Q: What is the starting design, and how does it sit on its target, a DUF402 domain-containing protein from Propionibacteriales?

Target: MLGFVVMGVESVRVVFTKWGGGQHWESVGRVLGEDECGTWVGGVRGRRLSRPGHDVVLPYGTAMLVPADSGFVACFNEPRDGADAAGCSTYVDITTVPQWGNGAVTMVDLDLDVVQRWSGEVEVHDEDEFAEHQESLGYPEEVVALAERSCADVRRAVEAGDAPFDGRANAWLERLTELT

Starting minibinder: SHADFLDKLLKKAKKFLQEFMKAKGGKPTKEEFLEIAKKAYKEVSGKDEISSGYVEFLKVNLKPELQ

Predicted complex (target, then binder):
Amino acid sequence: MLGFVVMGVESVRVVFTKWGGGQHWESVGRVLGEDECGTWVGGVRGRRLSRPGHDVVLPYGTAMLVPADSGFVACFNEPRDGADAAGCSTYVDITTVPQWGNGAVTMVDLDLDVVQRWSGEVEVHDEDEFAEHQESLGYPEEVVALAERSCADVRRAVEAGDAPFDGRANAWLERLTELT
Amino acid sequence: SHADFLDKLLKKAKKFLQEFMKAKGGKPTKEEFLEIAKKAYKEVSGKDEISSGYVEFLKVNLKPELQ
Repeated sequence: MLGFVVMGVESVRVVFTKWGGGQHWESVGRVLGEDECGTWVGGVRGRRLSRPGHDVVLPYGTAMLVPADSGFVACFNEPRDGADAAGCSTYVDITTVPQWGNGAVTMVDLDLDVVQRWSGEVEVHDEDEFAEHQESLGYPEEVVALAERSCADVRRAVEAGDAPFDGRANAWLERLTELT
Repeated sequence: SHADFLDKLLKKAKKFLQEFMKAKGGKPTKEEFLEIAKKAYKEVSGKDEISSGYVEFLKVNLKPELQ
């Protein structure tokens, strides 16, 4: 058994790619620990997200859940000076199952996103882009099916408040704050 | 992805900000910047109301343009 590093202070590259292997968004996170839902990676205030020719700075912290066997990555955003910080409380990217190795965790962005607003409202975004990329990037049928199932399951879990959307991220956000 | 959304929002807001400042001959007021942000958000999201979190994101990332 090769375990990924279980040290809560270690940095890890978080690497999104496009189908076909093209570089997409990349950032650096801090491994916070693990629970039954997966590995938790902290993103500090002021972190840079980048891809070739593009940079953005995020002024809010996040606890990112990286599941061991599920096709999504969930970001739980800190409330900063109020519930409005980050524009949404939870942002879930639908992806291939994340893969760990070489100081990085890597996943393919499959376009669909599940977003929970600070109001509690739940939305699914980029369905048109997902449909377009099935043709233009050549998503295999099994990848399309995975993305659709993951999106539906995540949406249902967010709406129901089922794990990992049951409030557990708050403890991880507190841990991130203690480390910075 | 959220990063793609944020990048699109930033690019649109940057364009509108630059156009506004050229036309005005100066920097926007706080209220004028909010209207620029709303316009950009409407264009990328289709929604009329922008959360303060996205306004803060734009302020941080457009700081060089506002100086």

A: All structures and outcomes here are computed, not measured. The 67-residue binder docks mainly through helices 1 and 3. Helix 1 meets target H24, W25, R51, H54 and Y91, while helix 3 lies along target V56 to P59 and the loop from D84 to G87.

Q: What does A3L/D7H do in helix 1?

A: It is predicted to be tolerated, without gain, so the start remains the incumbent, the best design so far. Leucine keeps alanine's contact with target W25 and also reaches L49. Histidine trades aspartate's salt bridge to target R51 for a hydrogen bond.

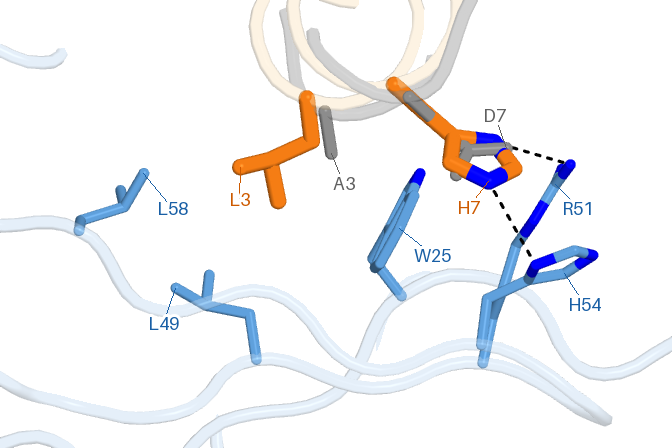
A3L/D7H near target W25, L49, R51 and H54, with old side chains gray, new ones orange and target residues blue. Each close-up shows one of several predicted models, with close polar atoms joined by dashes; the text follows the consensus of the predictions, so the two can differ.

Q: And G53R/E56N in helix 3?

A: That variant is a far poorer predicted binder, with no reliable placement. Binder G53 normally shares a backbone hydrogen bond with target D84, and binder E56 rests against target P59. Arginine may crowd the loop that glycine approaches so closely, but neither substitution is tested alone.

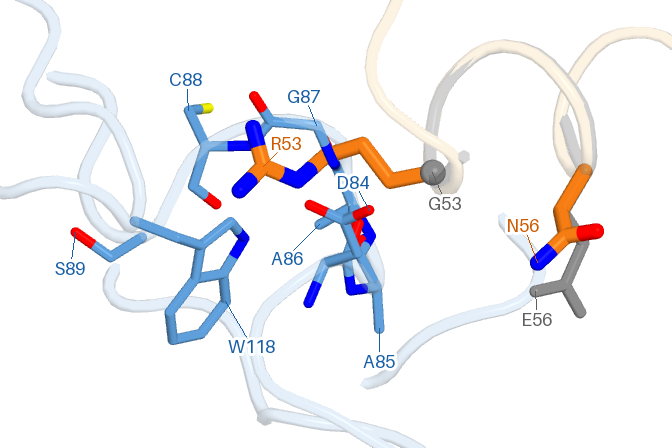
G53R/E56N laid onto the incumbent's pose, beside target D84 to S89.

Q: What about Y54Q/N61I?

A: The modelled interface deteriorates severely, leaving the docking uncertain. The pair removes a ring that touches target G87 and an amide that hydrogen-bonds to the backbone of target V57, a bond isoleucine's side chain cannot make. Either loss could be responsible.

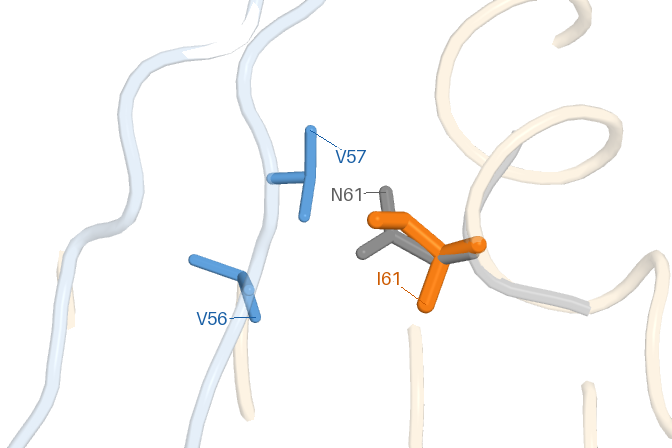
N61I overlaid on the incumbent's pose, near target V56 and V57.

Q: How does H2Y fare, at the start of helix 1?

A: It is a better predicted binder and becomes the incumbent. Histidine leans only on target Y91. Tyrosine also nestles against target Y60, C75, N77 and C88, hydrogen-bonding to Y60 and N77. Its longer, hydroxyl-tipped ring seems to fill a partly polar pocket more completely.

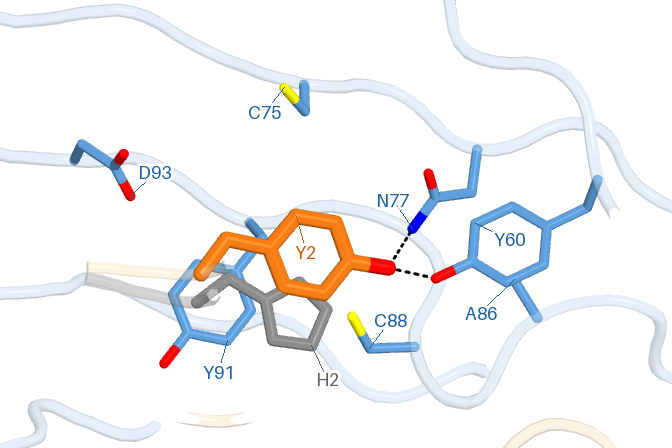
H2Y among target Y60, C75, N77, C88 and Y91.

Q: With Y2 in place, what does S1A/K47A do?

A: It is predicted to be very damaging, and no dependable complex emerges. In the incumbent, S1 hydrogen-bonds to target D109, and loop residue K47 forms salt bridges with target E121 and E123. Alanine's methyl group offers these acids no partner, though the two effects cannot be separated here.

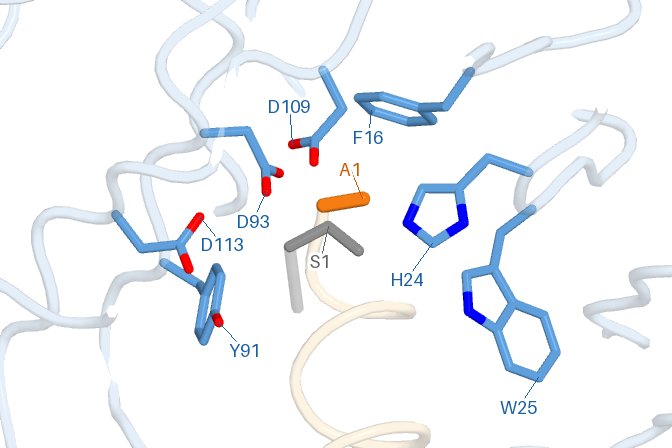
S1A near target D93, D109 and D113.

Q: And L6A in helix 1?

A: The modelled interface deteriorates. Leucine lies against target L58, whereas alanine makes no lasting contact, and binder Y2 loses its hydrogen bond to target N77. Leucine probably both covers a hydrophobic spot and helps seat the tyrosine.

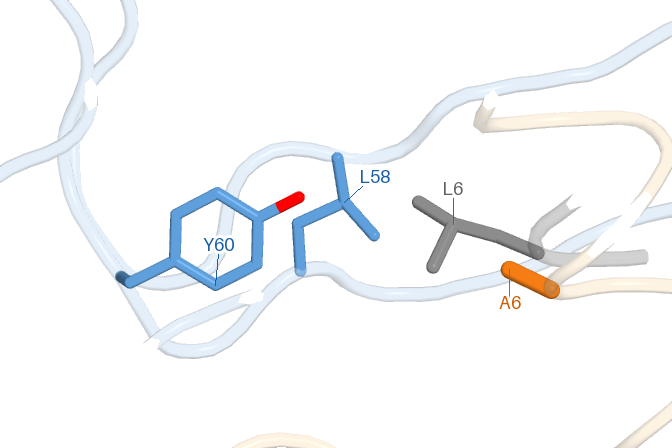
L6A beside target L58 and Y60.

Q: What about K11I, further along that helix?

A: Predicted binding is essentially unchanged, so lysine stays. Both side chains merely graze target H54, which suggests a peripheral position.

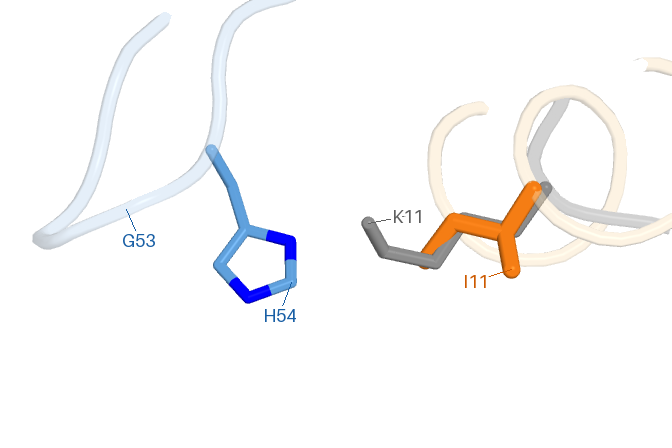
K11I near target G53 and H54.

Q: What happens with Y2P?

A: The variant is a much poorer predicted binder, without a trustworthy docking. Proline cannot reproduce tyrosine's hydrogen bonds to target Y60 and N77. It also lacks a backbone NH, which may cost the bond to target D93.

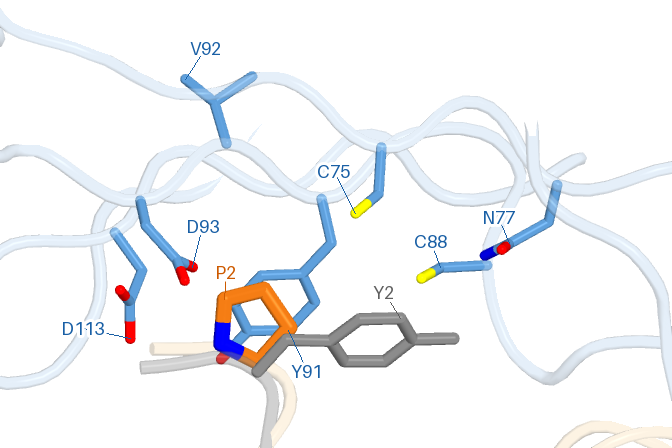
Y2P laid onto the incumbent's pose, among target N77, Y91 and D93.

Q: And N61T in helix 3?

A: This single substitution is predicted to be severely damaging, and the binder's position becomes uncertain. Asparagine touches target V57 and hydrogen-bonds to its backbone. Threonine is also polar, but shorter and branched, so it probably cannot meet that strand in the same way.

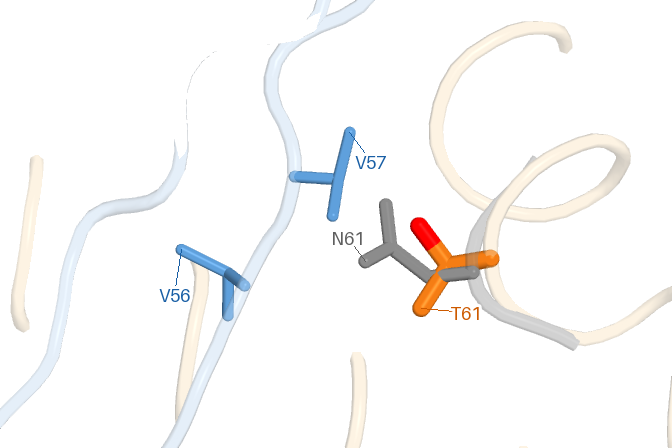
N61T overlaid on the incumbent's pose, beside target V56 and V57.

Q: How does Y2N compare with the incumbent?

A: It is a far poorer predicted binder, with no convincing fit. Asparagine can form hydrogen bonds, but presumably leaves empty much of the space tyrosine fills between target Y60, C75 and Y91.

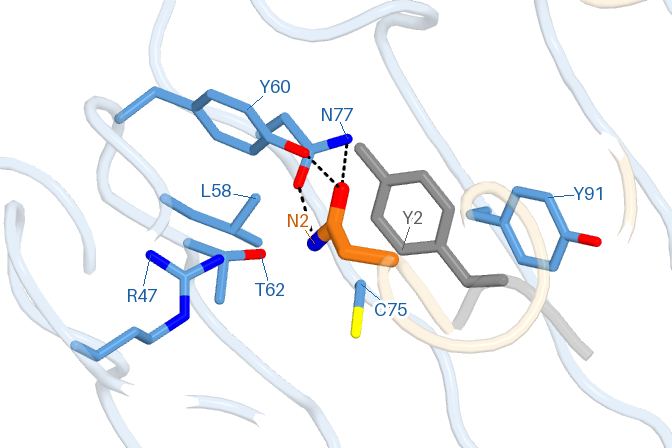
Y2N near target Y60, C75, N77 and Y91.

Q: What does Q18E/Y54D do?

A: The modelled interface improves, and both substitutions join the incumbent. Position 18, in helix 1, has no stable target contact either way. At binder position 54, tyrosine simply rests on the target loop, while aspartate hydrogen-bonds to target Y60 and the G87 backbone and touches A86. Binder S51 also gains a bond to the target A85 backbone. A compact acceptor plausibly suits this loop, though Y54D is never tested alone.

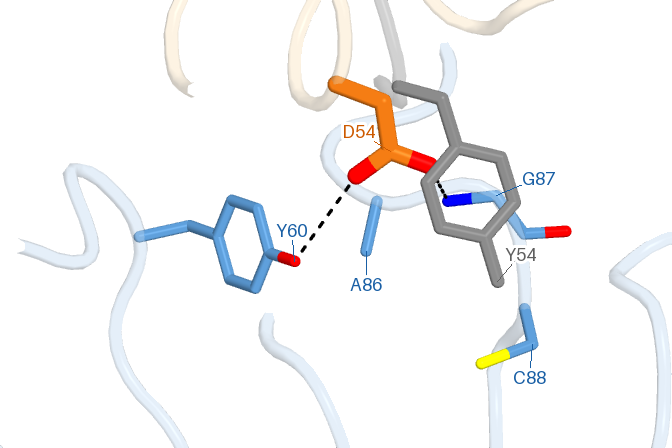
Y54D beside target Y60, A86 and G87.

Q: From there, what about L6V/D54L?

A: Predicted binding falls sharply. Valine only skims target L58, which leucine contacts firmly. The new L54 still touches target A86 but forfeits aspartate's hydrogen bonds, and binder Y2 loses its bond to target N77. Both substitutions may contribute.

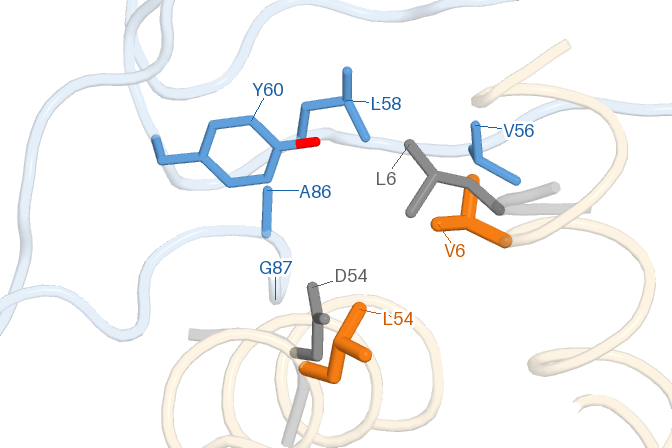
L6V/D54L near target L58, Y60, A86 and G87.

Q: And Y2W?

A: Tryptophan makes a poorer predicted binder. It retains the hydrogen bond to target Y60 and contact with C88 and Y91, but loses target C75, N77 and D93. The double ring may be too bulky to sit as tyrosine does.

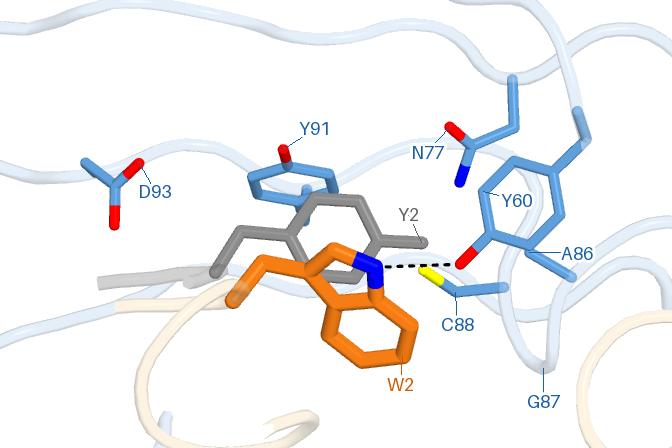
Y2W among target Y60, N77, C88 and Y91.

Q: What comes of K11N?

A: It is predicted to be tolerated, and the incumbent stands. Asparagine removes a positive charge near target R51 and just brushes target H54, so any repulsion there appears to cost little.

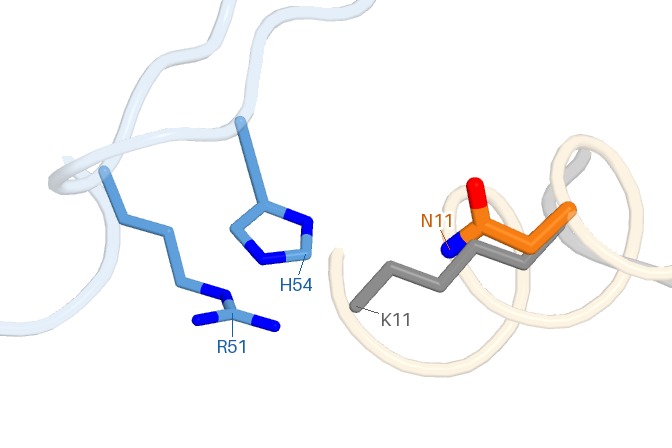
K11N near target R51 and H54.

Q: And K47Q in the binder's loop?

A: The modelled interface holds level, and lysine is retained. Glutamine exchanges salt bridges with target E121 and E123 for a hydrogen bond to E123, while removing a like charge beside target R117. Those effects may cancel.

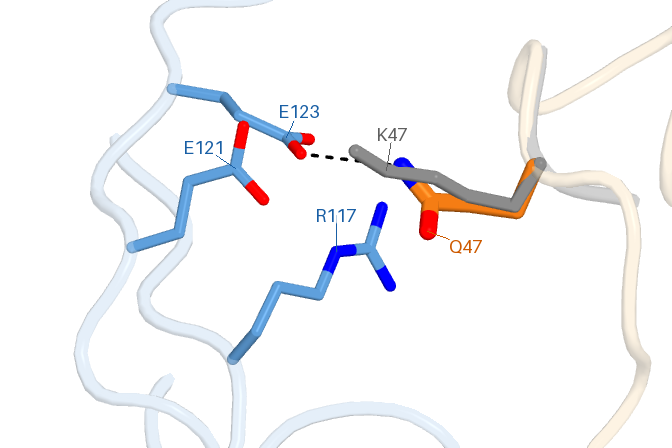
K47Q beside target R117, E121 and E123.

Q: How about S51A/F57Q?

A: The pair is predicted to be highly damaging, leaving no credible binding mode. Binder S51, in a loop, hydrogen-bonds to the backbone of target A85 and G87, while binder F57 covers target V56 to P59. Alanine lacks the hydroxyl, and glutamine is a poor match for that hydrophobic stretch, so either could explain it.

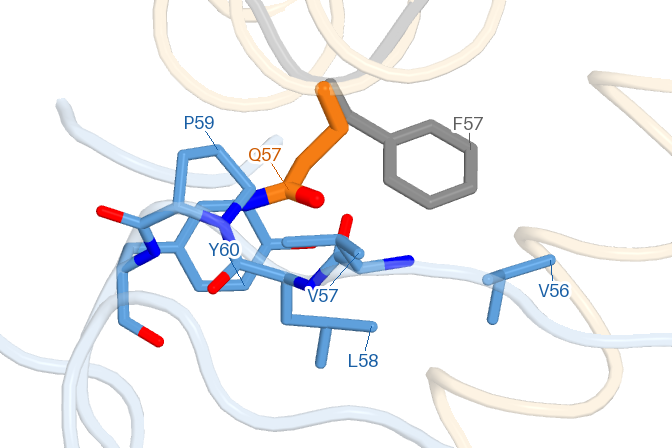
F57Q laid onto the incumbent's pose, along target V56 to Y60.

Q: What does Y2F/A3W do?

A: Predicted binding stays about the same, so neither is carried forward. Phenylalanine occupies the pocket without tyrosine's hydrogen bonds to target Y60 and N77. Where alanine touches only target W25, tryptophan also reaches target V14, F16, E26, S27 and L49. That extra surface may offset the missing hydroxyl, or the hydroxyl may matter little.

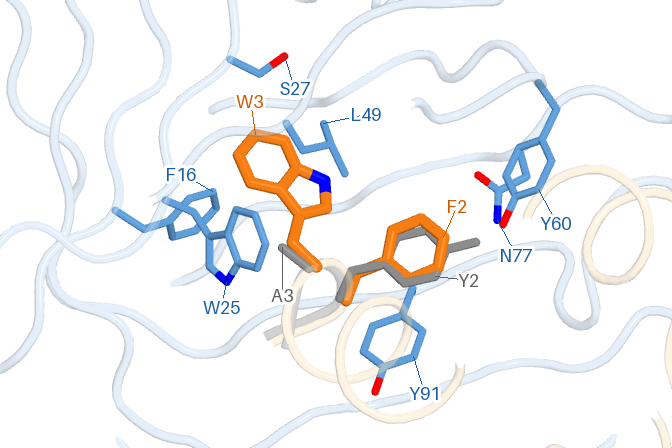
Y2F/A3W among target F16, W25, L49, Y60 and Y91.

Q: And K11E/N61S?

A: The modelled interface deteriorates greatly. Glutamate makes no lasting contact, even with target R51, and serine loses asparagine's hold on target V56 and V57, backbone bond included. N61S is the likelier cause, since N61T alone is predicted to be damaging and position 11 accepts other substitutions.

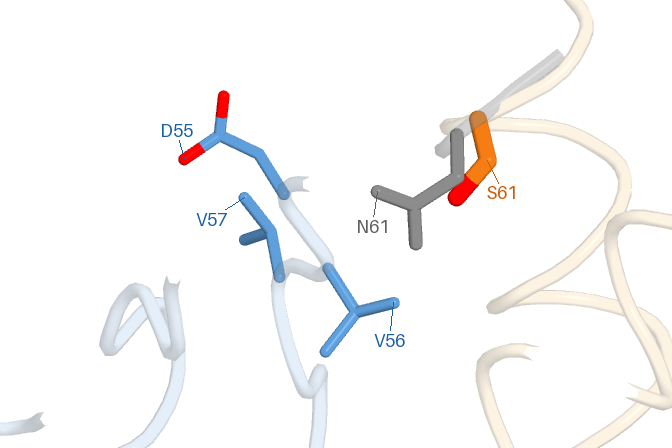
N61S beside target D55, V56 and V57.

Q: Which design comes out best overall?

A: The incumbent carrying H2Y/Q18E/Y54D, a far better predicted binder than the start, with a confidently modelled interface.

Its sequence: SYADFLDKLLKKAKKFLEEFMKAKGGKPTKEEFLEIAKKAYKEVSGKDEISSGDVEFLKVNLKPELQ

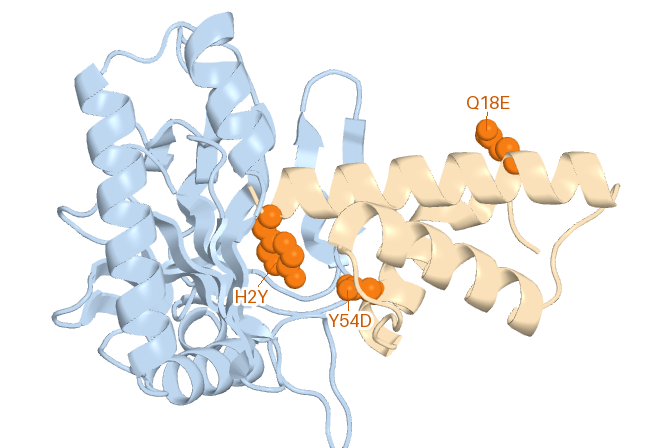
The final complex, with the target pale blue, the binder pale orange and the H2Y/Q18E/Y54D side chains as orange spheres.

Q: So what does this target want from a binder?

A: In helix 1, the predictions favor tyrosine at position 2, in the pocket formed by target Y60, C75, N77 and Y91, supported by leucine at 6 against target L58. Phenylalanine at 2 also serves, at least alongside A3W. In helix 3, they favor asparagine at 61, bonded to the target V57 backbone.

On the less direct evidence of paired substitutions, they favor binder D54, S51 and G53 against the target loop from D84 to G87, binder F57 over the hydrophobic strand, and binder S1 beside target D109.

Binder positions 3, 7, 11 and 47 show some latitude, but added contacts or relieved repulsion there bring no net predicted gain. The predictions argue against proline, asparagine or tryptophan at 2, shorter side chains at 6 or 61, and probably any loss of hydrogen bonds to the target's backbone.